# Antibody edits against a DUF6894 protein

The target is a DUF6894 domain-containing protein from an unclassified Mesorhizobium, possibly just one domain of it. The site spans a helical face and neighboring strands and loops, mixing charged and hydrophobic side chains.

Target sequence: MPRYFFDFHNDGEESTDDEGSEWESQQDAIDEAVRALVEITRELLPGTQQKELALRVFDDARGPVATATIRFEVTT

Starting antibody Fv: VH: EVQLQQSGAELVRPGALVKLSCKASGFSSNLYREHWVKQRPEQGLEWIGWISLYSGRTIYDPRFRGKASITADTSSNTAYLQLSSLTSEDAAVYYCATRGLLEGRSPLYWGQGTTLTVSA VL: DIQMTQSPSSLFASLGGKVTITCKASQDISNYLAWFQHKPGKGPRLLIHYASTLKPGIPSRFSGSGSGRDYSFSISNLEPEDIATYYCLQYSSRWTFGGGTKLEIK

This is the structural model for those sequences.
């Protein structure tokens, strides 16, 4: 199965995925990034007024595939 | 492959405090939660709570608030379960389990268990 | 909290036979359901996650199905090593477990 890499962005802090994981298709990898991002966001809320989270998806050659992003802001 | 190694069996006295550990290996990131589960004979399995290795956030079952405290050392990928004011009802096998947020097809891994005995 | 009702609480079966265990959730859990095997003195062994996905390395005689609130787990071609207690776990929210099914084989 193809291998994909998921780099995580949290308000300017980045974590590189050096190991990756196998997915049957590119769309499956993108869907997992979206699902994981929702889970992480739920973990951090409530309790913040502003947050930007992203998962950057790369293929086996470290070519960019997609970026899933959640931006959250409370304005008053 | 993700593996969870739990600390060894504990024999403690009533009223004491104990701290159990669970070390995770095989994760490439800290994007996972470490769960604690209690098993007594004839009682089935009881979820205690989890800690996020990423955020440090904890969630507890209300029945364990005041009894259990879950902490972690993210530099060593080790989570801890502290149990206070021990009674015979706390004597059980305690499991850690993990759910990775980016682990693809196998998001659930279990430790081998730690037996806690509370002697009179 | 989501209640998990597991049936039956115990089973007797023959070698080479088939058994089926069910779990019903008190609300829709969207396939966030795992099945695991537990033997005394050992850690739990994950068999199936996401209702029907077999963990790599687990024999294909284990299977899971279901959706929404209603889930099933089956073991075919029963072997002596399958003597254990089996649990479902919902992980869509705070974890809750089924009451367990003790399997005995003759």
């Amino acid at each position: 199965m193809p291998r994909y890499f998921f780099d995580f962005h949290n308000d300017g802090e980045e974590s590189t995925d050096d190991e990756g994981s196998e997915w049957e298709s590119q769309q499956d990898a993108i869907d997992e990034a979206v699902r994981a991002l929702v889970e992480i966001t739920r973990e951090l809320l409530p309790g913040t007024q502003q947050k930007e989270l992203a998962l950057r998806v790369f293929d086996d050659a470290r070519g960019p595939v997609a970026t899933a992003t959640i931006r959250f802001e409370v304005t008053t | 492959e993700v593996q969870l190694q739990q600390s060894g069996a504990e024999l403690v006295r009533p009223g004491a405090l104990v701290k159990l550990s669970c070390k995770a290996s095989g994760f490439s990131s800290n994007l996972y939660r470490e769960h604690w589960v209690k098993q007594r004979p004839e009682q089935g399995l009881e979820w205690i709570g989890w800690i996020s290795l990423y955020s440090g956030r904890t969630i507890y079952d209300p029945r364990f608030r005041g009894k259990a405290s879950i902490t972690a050392d993210t530099s060593s990928n080790t989570a801890y379960l502290q149990l206070s004011s021990l009674t015979s009802e706390d004597a059980a096998v305690y499991y850690c389990a993990t759910r990775g947020l980016l682990e693809g097809r196998s998001p659930l891994y279990w430790g081998q268990g730690t037996t806690l005995t509370v002697s009179a | 909290d989501i209640q998990m009702t597991q049936s039956p609480s115990s089973l007797f079966a023959s070698l080479g036979g088939k058994v089926t265990i069910t779990c019903k959730a008190s609300q829709d859990i969207s396939n966030y359901l795992a099945w695991f095997q537990h033997k005394p003195g050992k850690g739990p062994r994950l068999l199936i996650h996401y209702a029907s996905t077999l963990k790599p390395g687990i024999p294909s005689r284990f299977s899971g199905s279901g959706s929404g609130r209603d889930y099933s787990f089956s073991i075919s071609n029963l072997e002596p090593e399958d003597i254990a207690t089996y649990y479902c776990l919902q992980y869509s929210s705070r974890w809750t477990f089924g009451g367990g099914t003790k399997l005995e084989i003759k």

All structures and binding effects here are computed, and none has been measured. Binder residues carry HC (heavy chain) or LC (light chain), numbered sequentially along each chain; unprefixed residues belong to the target. Each candidate is compared with the reference, the best design so far.

## 1. HC R33G, L102F and G104P

HC R33 in CDR-H1 forms salt bridges with E39 and E43. In CDR-H3, HC L102 rests against F6 and L55, and HC G104 grazes W23. What happens when they become glycine, phenylalanine and proline?

The combination is computed to be unfavorable, and no reliable binding pose emerges. Lost charge pairing, added bulk or a stiffer loop could each be responsible.

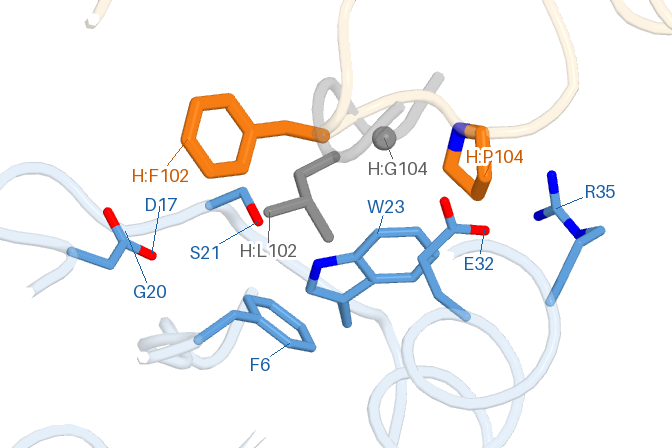
HC L102F and G104P are laid onto the earlier pose near target F6, W23, E32 and R35, with old side chains gray, new ones orange and target residues blue. Each close-up shows one of several predicted models, with close polar atoms joined by dashes; the text follows the consensus of the predictions, so the two can differ.

## 2. HC R33I and S52T

HC S52 in CDR-H2 hydrogen-bonds to E43, which also pairs with HC R33. How do threonine and isoleucine fare in their respective places?

They are expected to reduce affinity, leaving the pose uncertain. Isoleucine offers a carboxylate no polar partner, and threonine's extra methyl may crowd it.

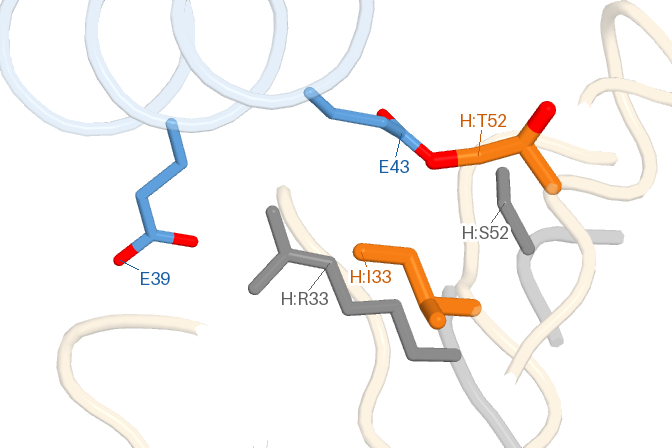
HC R33I and S52T appear with target E39 and E43.

## 3. HC F27N and R105F

HC F27 in CDR-H1 only brushes E19, as HC R105 in CDR-H3 does M1 and E24. What follows from asparagine at the first and phenylalanine at the second?

The pair is predicted to be roughly neutral, and the reference stays. The pose shifts: HC N27 meets D18, HC F105 skims D17, and HC Y32 engages I40 and E43. These gains may offset the bonds lost from HC Y54 to N10 and HC R57 to R42.

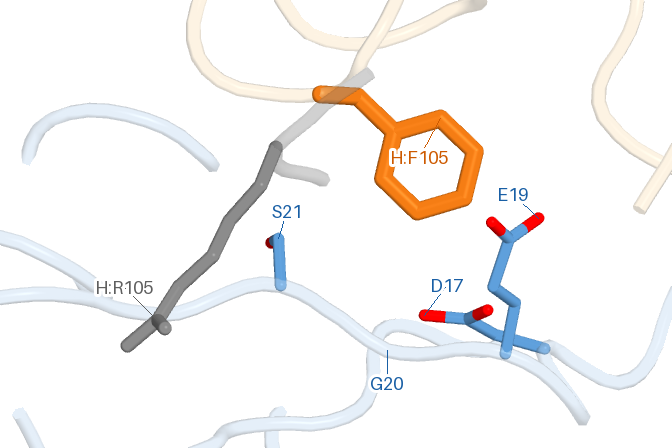
HC R105F is shown near target D17, E19, G20 and S21, with the old binder laid onto the new pose.

## 4. HC S52D, S55D and R99Y

HC S52 and S55 hydrogen-bond to E43, while HC R99 in CDR-H3 pairs with E39. What do two aspartates and a tyrosine do here?

This set is predicted to be damaging, with no dependable pose. Adding negative charge while removing positive charge probably suits these glutamates poorly.

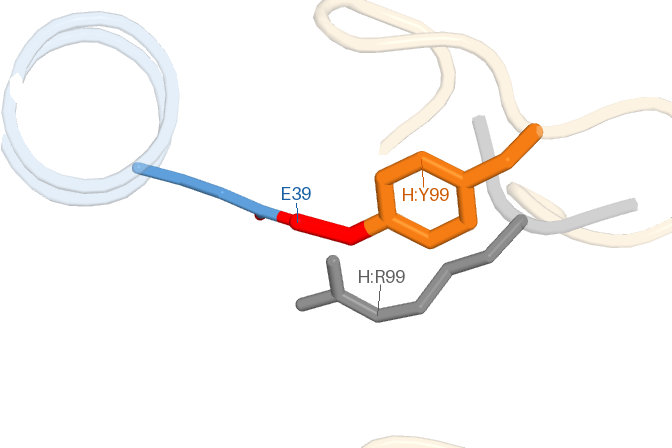
HC R99Y is drawn beside target E39.

## 5. HC R33Y and R99L

Both arginines form salt bridges with E39, and HC R33 also reaches E43. How does an uncharged pair compare?

Affinity is expected to fall, and the binder cannot be placed with confidence. Leaving E39 without a positive partner is a plausible cause.

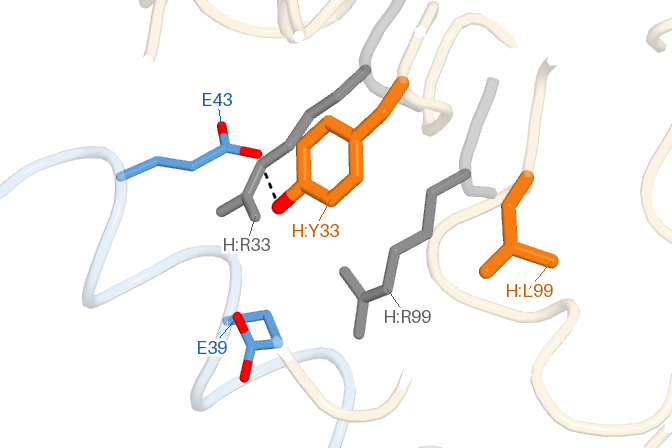
HC R33Y and R99L are shown with target E39 and E43.

## 6. HC L31Y and Y54N

HC L31 in CDR-H1 lies against F8 and I40. HC Y54 in CDR-H2 covers F8 and L44 and hydrogen-bonds to N10. What if the first grows and the second shrinks?

The result is computed to be unfavorable, without a trustworthy pose. Asparagine likely covers this hydrophobic patch poorly, though the new tyrosine may also fit badly.

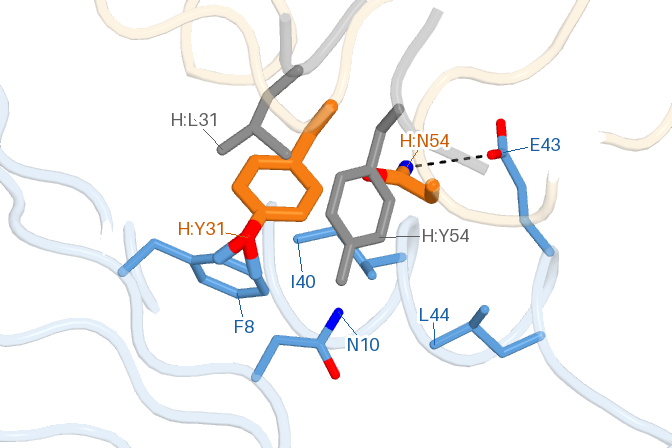
HC L31Y and Y54N appear among target F8, N10, I40, E43 and L44.

## 7. HC S28T, R33Q and E103D

HC S28 in CDR-H1 touches E19, HC R33 bridges E39 and E43, and HC E103 in CDR-H3 has no steady contact. What comes of editing all three?

The edits are expected to enhance affinity, and this becomes the reference. HC T28 hydrogen-bonds to E19 and HC Q33 to E43, while HC D103 settles against W23 despite the nearby charge of E32. The HC L101 backbone gains a bond to R35, and HC S55 loses its bond to E43. No edit earns sole credit, but a neutral donor apparently suffices at HC position 33.

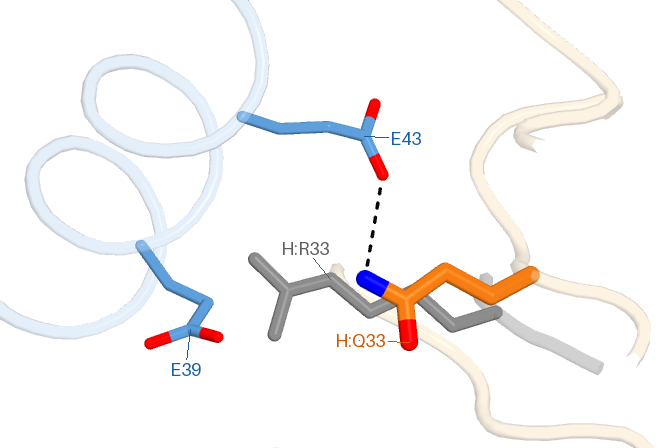
HC R33Q is shown with target E39 and E43.

## 8. HC L102I and G104T

HC L102 now contacts just L55, and HC G104 bonds to E32 through its backbone. How do beta-branched side chains fare here?

The pair is predicted to be advantageous and is carried forward. HC I102 reaches F6 as well as L55. HC T104 keeps the backbone bond, adds a side-chain bond to E32 and touches A36. HC S55 regains E43, while HC L101 loses its bond to R35. Fuller hydrophobic packing may contribute.

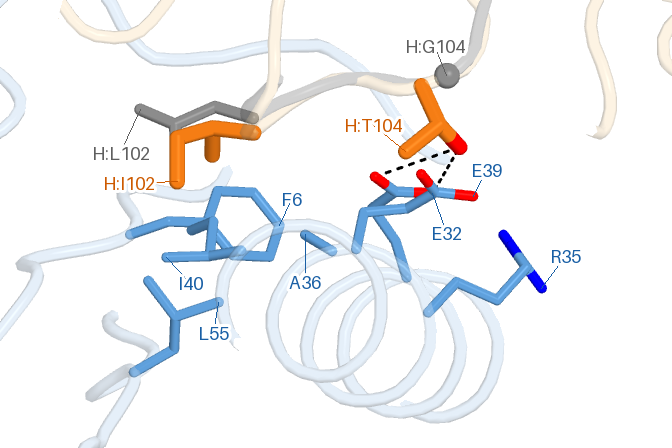
HC L102I and G104T appear with target F6, E32, A36, I40 and L55.

## 9. HC Y54G and R57A

In CDR-H2, HC Y54 engages F8, N10 and L44, and HC R57 hydrogen-bonds to the backbone of R42, E43 and L45. What is the effect of trimming both?

It is computed to be strongly unfavorable. Neither new residue holds a steady contact, and HC S55 loses its bond to E43. The long side chains probably anchor this loop.

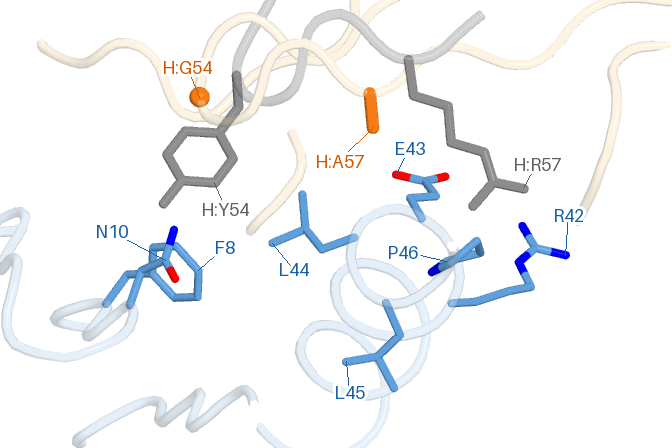
HC Y54G and R57A are drawn near target F8, N10, R42, E43, L44 and L45.

## 10. HC Y54N and R99A

HC Y54 sits on F8 and L44 and bonds to N10, while HC R99 pairs with E39. How do asparagine and alanine compare?

They are expected to reduce affinity sharply, and no convincing pose remains. Giving up aromatic packing and a salt bridge together is the likely reason.

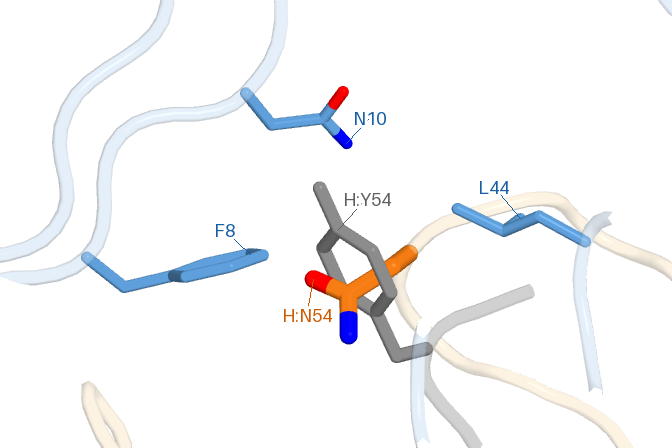
HC Y54N is shown with target F8, N10 and L44.

## 11. HC S29N and S52G

HC S29 in CDR-H1 has no steady target contact, whereas HC S52 touches and hydrogen-bonds to E43. What do asparagine and glycine bring?

This candidate is computed to be favorable and becomes the reference. HC N29 still lacks steady contact, and HC G52 only grazes E43. HC Y54 gains a bond to E13 and HC D103 meets S21, while HC R57 loses its bond to the E43 backbone. Glycine may let the loop settle differently, but the contacts give no clear explanation.

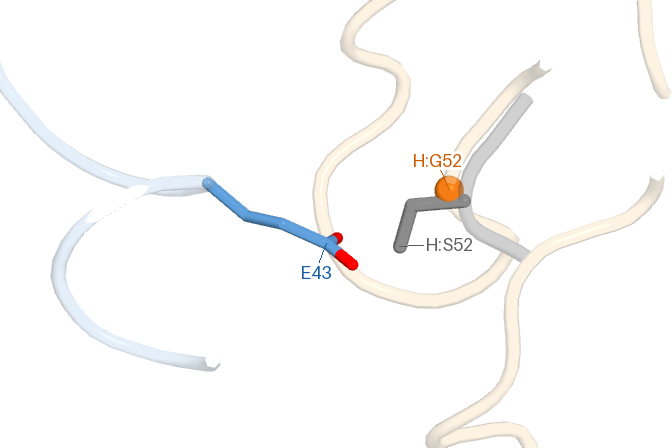
HC S52G appears beside target E43.

## 12. HC G100A and T104G

HC G100 in CDR-H3 makes no steady contact. HC T104 hydrogen-bonds to E32 and lies against A36. What happens if alanine enters and glycine returns?

Affinity is expected to rise, so both edits are kept. HC A100 has no steady contact, and HC G104 retains only the backbone bond to E32. Bonds return from HC T28 to E19 and from the HC L101 backbone to R35, although HC R99 now sits near R35's like charge. Loop shape may matter more than threonine's extra contacts.

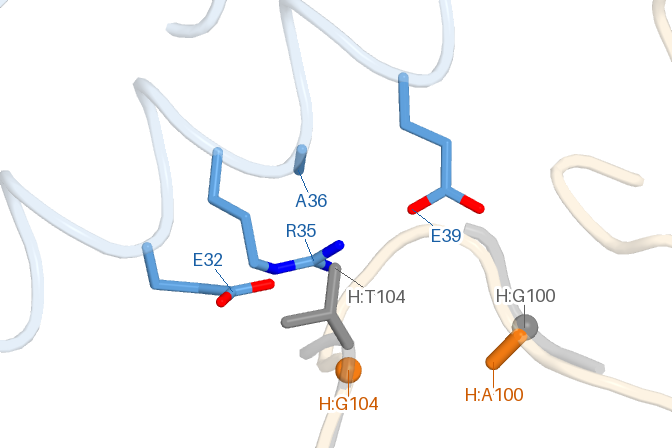
HC G100A and T104G are shown near target E32, R35, A36 and E39.

## 13. HC N30G and LC N31D

Neither HC N30 in CDR-H1 nor LC N31 in CDR-L1 steadily touches the target. What results from replacing them?

The pair is predicted to be severely damaging, with no reliable pose. Direct contacts do not explain this; altered loop shape or added negative charge might.

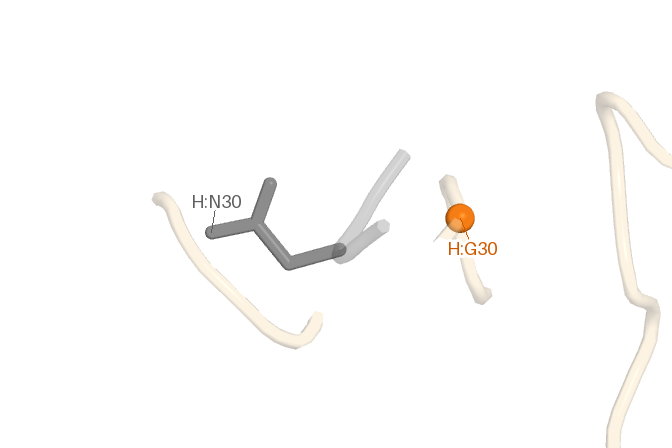
HC N30G is laid onto the earlier pose, with no target residue close enough to draw.

## 14. HC Q33R and I102L

HC Q33 hydrogen-bonds to E43, and HC I102 nestles among F6, A36, I40 and L55. How do the starting residues fare in this setting?

Their return is computed to be highly unfavorable. HC R33 recovers salt bridges to E39 and E43, but HC R99 loses its own, and HC L102 touches only L55. The arginines may compete for E39, while leucine seems to fill the hydrophobic patch less well.

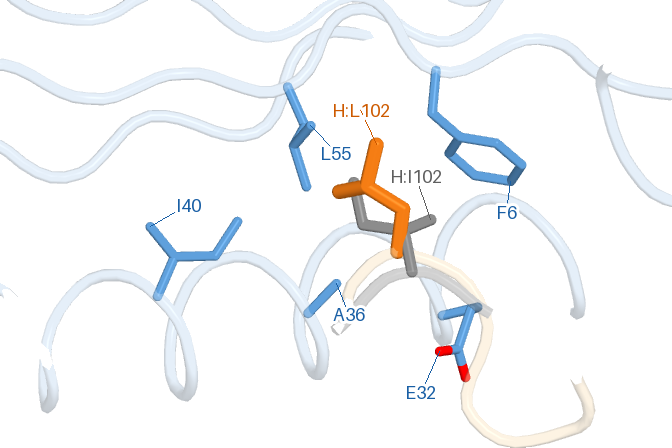
HC I102L appears with target F6, E32, A36, I40 and L55.

## 15. HC L31I and S55F

HC L31 rests on F8, and HC S55 hydrogen-bonds to E43 and touches L44. What do isoleucine and phenylalanine change?

They are predicted to be tolerated, with little net change, and the reference stands. HC I31 adds I40 and HC F55 reaches L53. However, the serine's bond disappears, HC Y54 leaves L44 and HC T28 loses its bond to E19. Gains and losses appear to cancel.

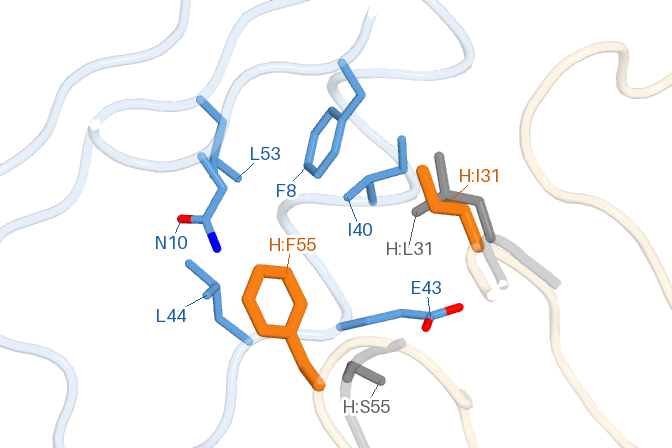
HC L31I and S55F are drawn among target F8, N10, I40, E43, L44 and L53.

## 16. HC G52S and R99Y

HC G52 skims E43, and HC R99 pairs with E39 close to the positive R35. How do serine and tyrosine compare?

They are expected to reduce affinity greatly. HC S52 bonds to E43, but HC S55 loses that contact. HC Y99 bonds to R35 and lies against E39 without balancing its charge. Every candidate replacing HC R99 is computed to be unfavorable, suggesting that its salt bridge matters, although other edits always accompany the change.

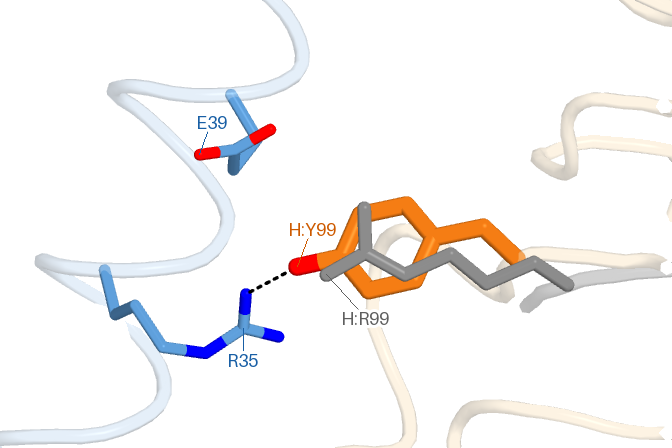
HC R99Y is shown with target R35 and E39.

## What this target wants

Candidate 12 is the best overall and is expected to enhance affinity greatly over the start, with a confidently modelled interface. It carries HC S28T, S29N, R33Q, S52G, G100A, L102I and E103D.

Final design: VH: EVQLQQSGAELVRPGALVKLSCKASGFTNNLYQEHWVKQRPEQGLEWIGWIGLYSGRTIYDPRFRGKASITADTSSNTAYLQLSSLTSEDAAVYYCATRALIDGRSPLYWGQGTTLTVSA VL: DIQMTQSPSSLFASLGGKVTITCKASQDISNYLAWFQHKPGKGPRLLIHYASTLKPGIPSRFSGSGSGRDYSFSISNLEPEDIATYYCLQYSSRWTFGGGTKLEIK

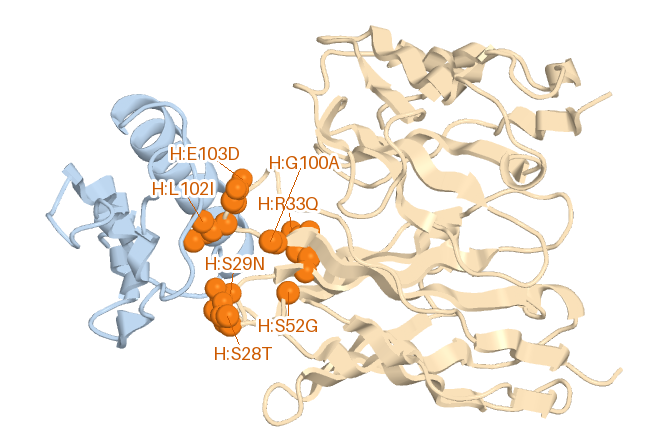
The final complex shows the target in pale blue, the binder in pale orange and side chains that differ from the start as orange spheres.

Because edits come in groups, individual preferences are inferences. On the helix, the predictions favor arginine at HC 99 for E39, neutral donors such as HC Q33 and S55 for E43, and HC R57 for the backbone of R42 and L45. For the hydrophobic surface, they favor tyrosine at HC 54 over F8 and L44, an aliphatic residue at HC 31, leucine at HC 101 against I40, and isoleucine at HC 102 against F6 and L55. Small residues suit HC 52, 100 and 104, while HC T28 and LC Y32 supply hydrogen bonds to E19 and R35.

The predictions argue against acidic side chains facing E43, shrinking HC Y54 or R57, replacing HC R99, or restoring arginine at HC 33 together with leucine at HC 102. Even loop positions without steady contacts call for care.